Mutating a helical minibinder against a Luteibacter DUF3144 protein

The target, a DUF3144 domain-containing protein from Luteibacter: MSDPKDDGVLGEGSFGLNVEASMDTLMNDATAWQAYAEAMQSVLAEYMAETELPNQRCVARAMSGVNVLYRMGLQCTKQANVRRMWDEVRALGGAK

The starting minibinder, 63 residues long: MDEKKKEDRKEWAENQIEVLEHLLKFLKKKDKSKKSSKKHKELIEVLKKMLKKFKKYLESLKD

The target site is largely helical. Its hydrophobic center includes M40, V43, Y47 and C58, bordered by charged E46, E50 and R61, with a further patch running from V9 to F15. Binder helix 1 lays V19, L23 and F26 along the site and forms salt bridges through E18 and K30. Helix 2 reaches from target V43 past Y36 to F15.

None of these binders has been made or assayed, so every structure and outcome is a computed prediction. Each candidate carries mutations in the incumbent, the best binder so far.

1. Q16P/F54S replaces a glutamine that hydrogen-bonds to the backbone of target R61 and a phenylalanine resting on target F15. The modelled interface deteriorates sharply. P16 only grazes target V9 and L10, S54 finds no lasting partner, and binder M50 and K53 lose contacts too. Proline probably distorts helix 1 while serine gives up ring packing, though their effects cannot be separated.

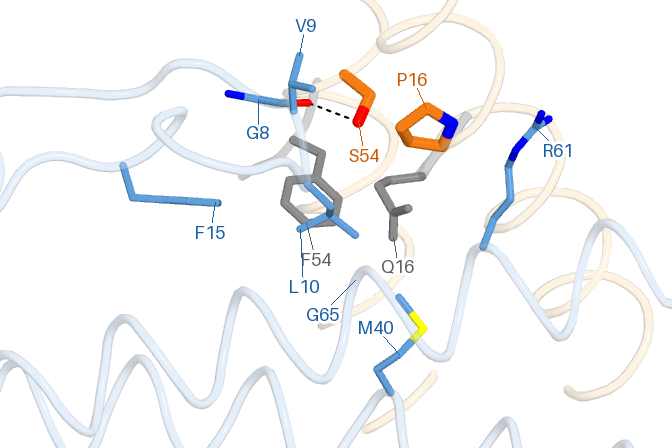
Q16P/F54S near target V9, L10, F15 and R61, with old side chains gray, new ones orange and target residues blue. Each close-up shows one of several predicted models, with close polar atoms joined by dashes; some don't hold up in repeat predictions, and the text doesn't count them.

2. L27M/L43Q/Y57Q changes two leucines that touch target V43, and a tyrosine lying against target S14 and F15. Predicted binding is about the same, so the incumbent stays. M27 and Q43 both still meet target V43, and Q57 keeps F15. A new hydrogen bond from Q43 to target S42 may offset the one lost between binder H40 and target E46.

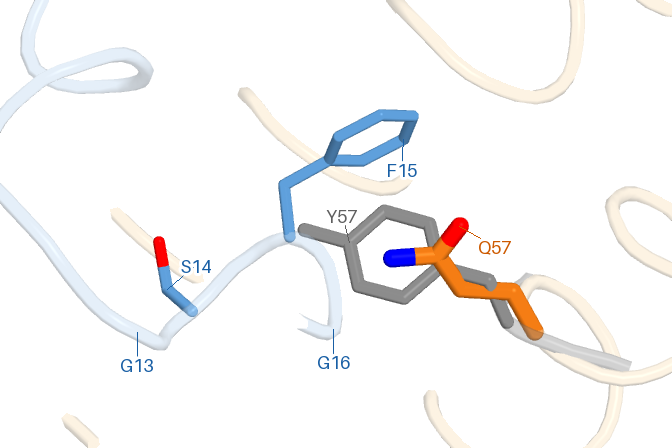
Y57Q beside target S14 and F15.

3. In L20I/L23F/L27G, the old L20 has no regular partner, L23 touches target V43 and Y47, and L27 touches V43. The modelled interface holds level. I20 reaches target M40, and F23 spreads onto target M40, L44, C58 and A62, while G27 loses contact. Extra central packing may be balanced by glycine's missing side chain and poor helix propensity.

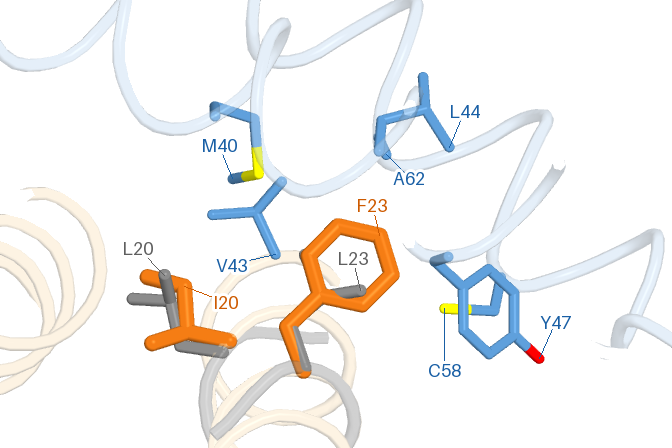
L20I/L23F among target M40, V43, Y47 and C58.

4. R9E/W12F alters an arginine that brushes target E12 and a tryptophan set against target L10, F15 and V68. This candidate is expected to bind about as well as the incumbent. E9 merely skims target S14, and F12 sits on target G65 and V68. The smaller ring seems an adequate substitute, with no evident gain here.

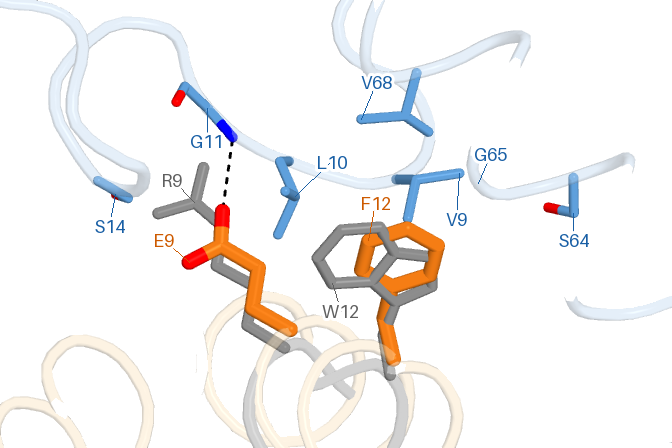
R9E/W12F with target L10, S14, G65 and V68.

5. Q16L/L27I/K49D changes the residues that bond to the target R61 backbone, touch V43 and graze Y36, respectively. Little changes in predicted binding. L16 meets target M40, I27 keeps V43, and D49 hydrogen-bonds to Y36. Binder L20 and L23 gain packing as F26 and M50 lose some. The Q16 hydrogen bond thus appears replaceable, at least when other contacts arrive.

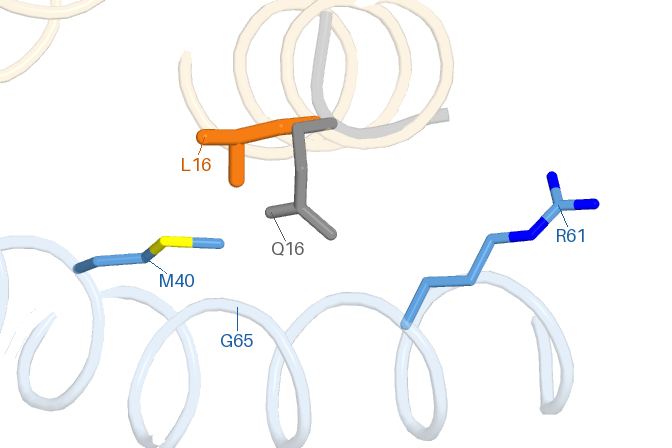
Q16L near target M40, R61 and G65.

6. Q16D/L27W/K53Y substitutes the binder's partners for the target R61 backbone, V43 and W33. The result is expected to be a far weaker binder. No reliable bound arrangement emerges, so contacts cannot explain the loss. A charge near the hydrophobic center or excess bulk at position 27 are only possibilities.

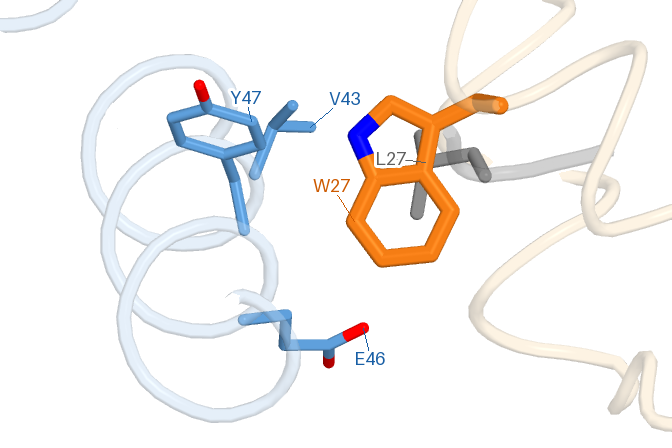
L27W with target V43, E46 and Y47.

7. E18R/L43F/L47I reverses the charge that pairs with target R61 and changes two leucines on target V43. These mutations are predicted to diminish binding greatly. F43 contacts target A39, S42 and V43, but R18 and I47 both disengage. Placing arginine near arginine is probably unfavorable, and branched isoleucine may fit less well than leucine at position 47.

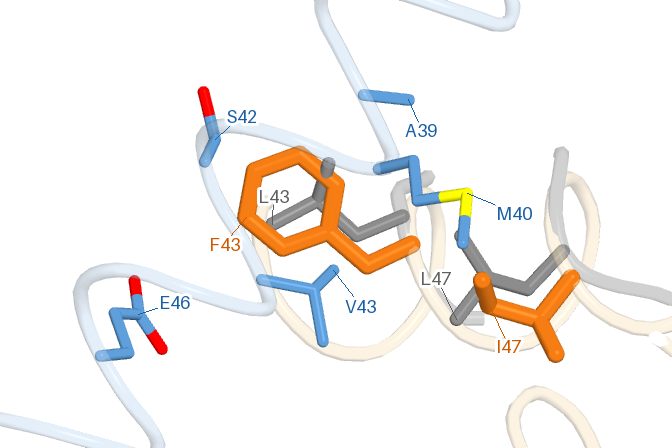
L43F/L47I facing target A39, M40, S42 and V43.

8. Q16Y/V46W enlarges the glutamine at the target R61 backbone and the valine on target Y36 and A39. The modelled interface deteriorates. Y16 lies against target R61, A62 and G65, and W46 adds target A35, but binder E18 loses its salt bridge to R61. The large rings may disturb the fit around them, a reminder that added contacts need not help.

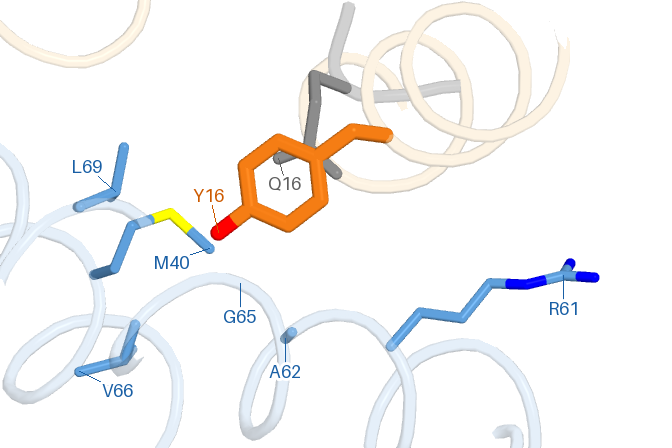
Q16Y beside target R61, A62 and G65.

9. D8T/R9V/L47N changes an aspartate with no stable partner, the arginine grazing target E12, and a leucine on target V43. A much weaker binder is expected. None of the new side chains holds on to the target. Polar asparagine at a hydrophobic position is the likeliest cause: as in candidate 7, a large drop accompanies lost packing at 47, though neither isolates it.

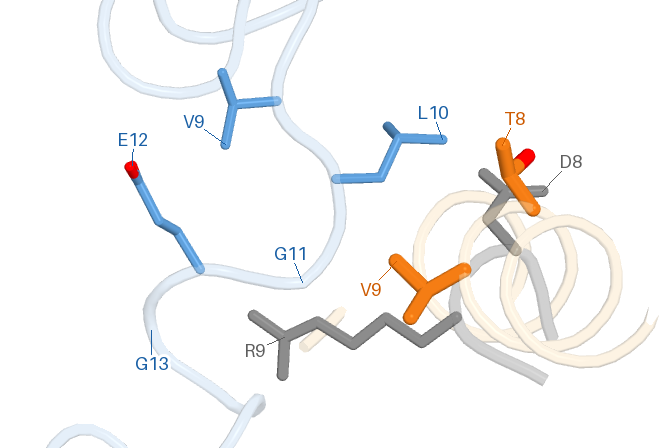
D8T/R9V near target V9 through G13.

10. R9I/V46A replaces the same arginine near target E12 and trims the valine on target Y36 and A39. The pair is predicted to diminish binding. I9 only brushes target V9, and A46 hardly reaches the valine's former partners. Together with candidate 8, this suggests that position 46 prefers a medium-sized side chain.

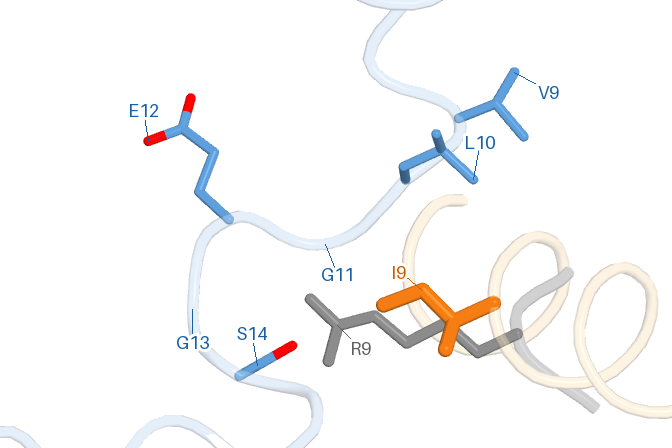
R9I alongside target V9, L10 and E12.

11. K49E/F54H swaps a lysine lightly touching target Y36 and the phenylalanine on target F15. The modelled interface improves, and this candidate becomes the incumbent. H54 keeps F15, while E49 still only grazes Y36. Elsewhere, binder M1 meets target E12, L20 meets target M40, and K53 gains a backbone hydrogen bond with target S14. Unlike serine, histidine preserves a ring at 54. The gain may come from a small resettling of the binder, but neither mutation can be credited alone.

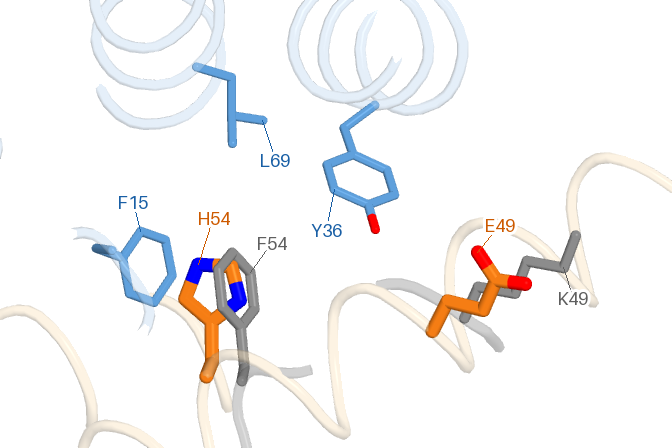
K49E/F54H with target F15, Y36 and L69.

12. R9Y/F26L/L43M starts from the new incumbent, where R9 bonds to the target G8 backbone and forms a salt bridge with E12. F26 covers target E46, Y47 and E50, and L43 touches A39 and V43. Predicted binding diminishes steeply. Y9 engages the target loop, but L26 retains only Y47, M43 leaves V43, and binder H22 loses its hydrogen bond to Y47. Thinner packing around target Y47 and V43 plausibly outweighs the new loop contacts.

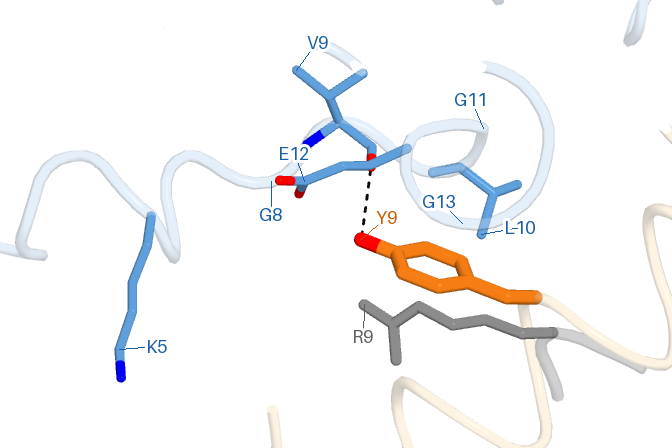
R9Y near target G8, V9, L10 and E12.

13. R9E/H22M/Y57R changes that loop-binding arginine, the histidine bonded to target Y47, and a tyrosine contacting target E12, S14 and F15. The modelled interface is essentially no better or worse, and the incumbent stands. E9 touches target L10 and bonds to the G11 backbone, M22 keeps Y47 and C58 without the hydrogen bond, and R57 rests on G13 and S14. Gains along the loop may cancel losses elsewhere.

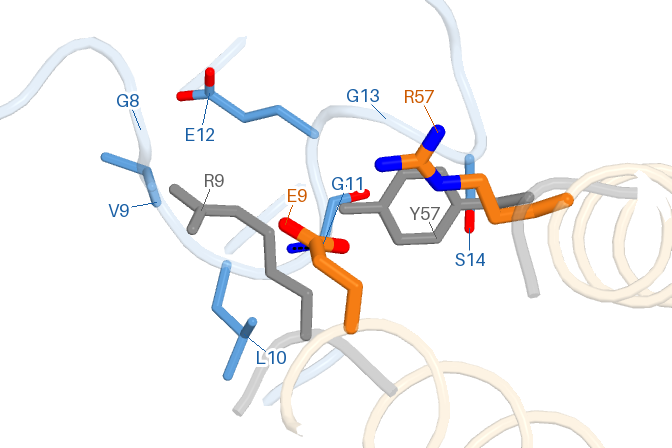
R9E/Y57R with target L10, G11, G13 and S14.

14. N15D/Y57R mutates an asparagine leaning on target R61 and the same tyrosine at target E12, S14 and F15. This is expected to be a weaker binder. D15 adds a salt bridge to R61, but R57 makes only glancing contact, and binder M50 and K53 lose target M40 and W33. The new charge pair apparently cannot cover the lost packing. Because candidate 13 tolerates Y57R, that mutation alone may not explain the decline.

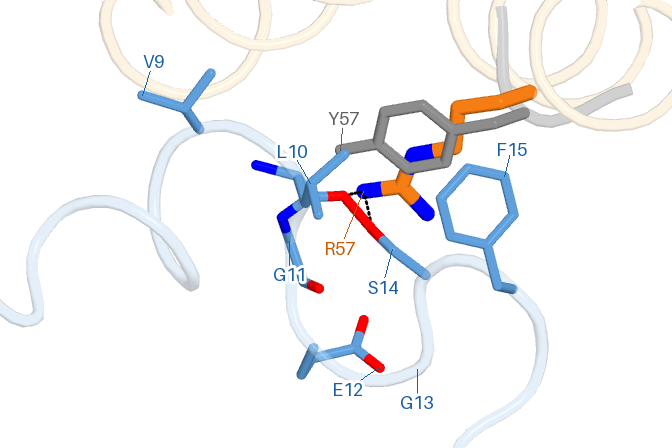
Y57R near target G11, E12, S14 and F15.

15. R9E/W12F/H40N replaces the arginine holding target G8 and E12, the tryptophan on V68, and a histidine now just brushing E46. The combination is predicted to boost binding and becomes the incumbent. E9 hydrogen-bonds to the backbone of target G11, E12 and G13, while F12 spans target L10, G11, G65 and V68. N40 remains marginal. Binder K5 forms a salt bridge with target E12, perhaps easing that residue's repulsion of E9. Backbone amides suit a carboxylate, so a better grip on the loop is plausible. Yet R9E/W12F is neutral in candidate 4, suggesting that H40N or the inherited K49E/F54H matters too.

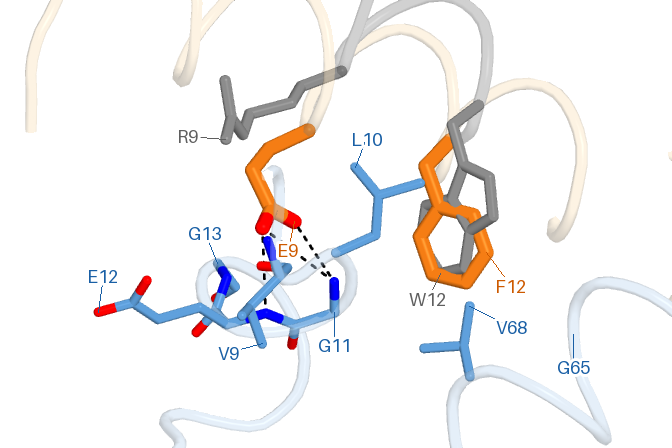
R9E/W12F with target L10, G11, E12, G13, G65 and V68.

16. E9D/L43T shortens the glutamate contacting target L10 through G13 and the leucine on target A39, S42 and V43. The modelled interface deteriorates. D9 keeps bonds to target G11 and G13 but loses the E12 bond and its packing. T43 scarcely reaches the target, and binder L23 and L47 come off target M40. Both replacements may simply lack reach.

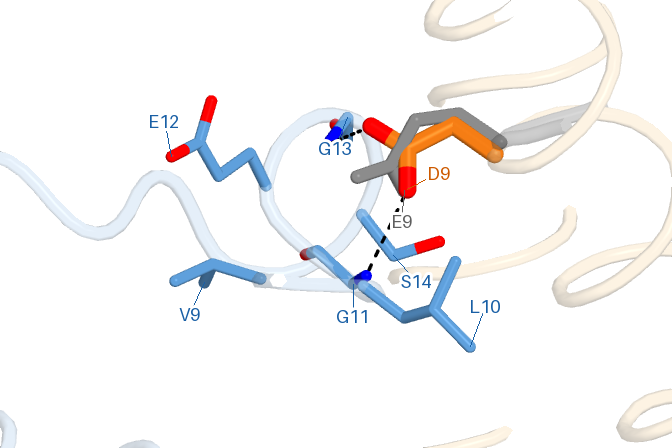
E9D beside target G11, E12 and G13.

The best design is candidate 15, which carries R9E/W12F/H40N/K49E/F54H and is expected to be a much stronger binder than the start, with a confidently modelled interface.

Its sequence: MDEKKKEDEKEFAENQIEVLEHLLKFLKKKDKSKKSSKKNKELIEVLKEMLKKHKKYLESLKD

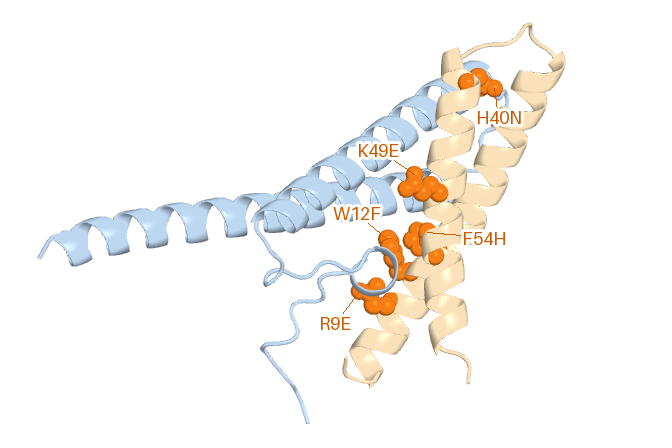
The whole final complex, with the target pale blue, the binder pale orange and side chains that differ from the start as orange spheres.

Against this target, the predictions favor a hydrophobic core of binder V19, L20, L23, L43, L47 and M50 around target M40, V43 and C58. They appear to prefer an aromatic ring at 26 against target Y47, a modest hydrophobe at 46 and leucine at 47. Around the rim, they favor complementary charges: binder E18 with target R61, K30 with target E46 and E50, and K5 with target E12. Toward the target's N-terminus, the preferred combination has glutamate at 9 for backbone hydrogen bonds and phenylalanine at 12 for packing. In the final model, H54 also bonds to target S14 while resting on F15, and E49 bonds to target Y36.

The predictions disfavor combinations that put proline, aspartate or tyrosine at 16, reverse the charge at 18, or lose packing at 26, 43, 46, 47 or 54. Since every candidate carries several mutations, these preferences for individual positions remain inferences.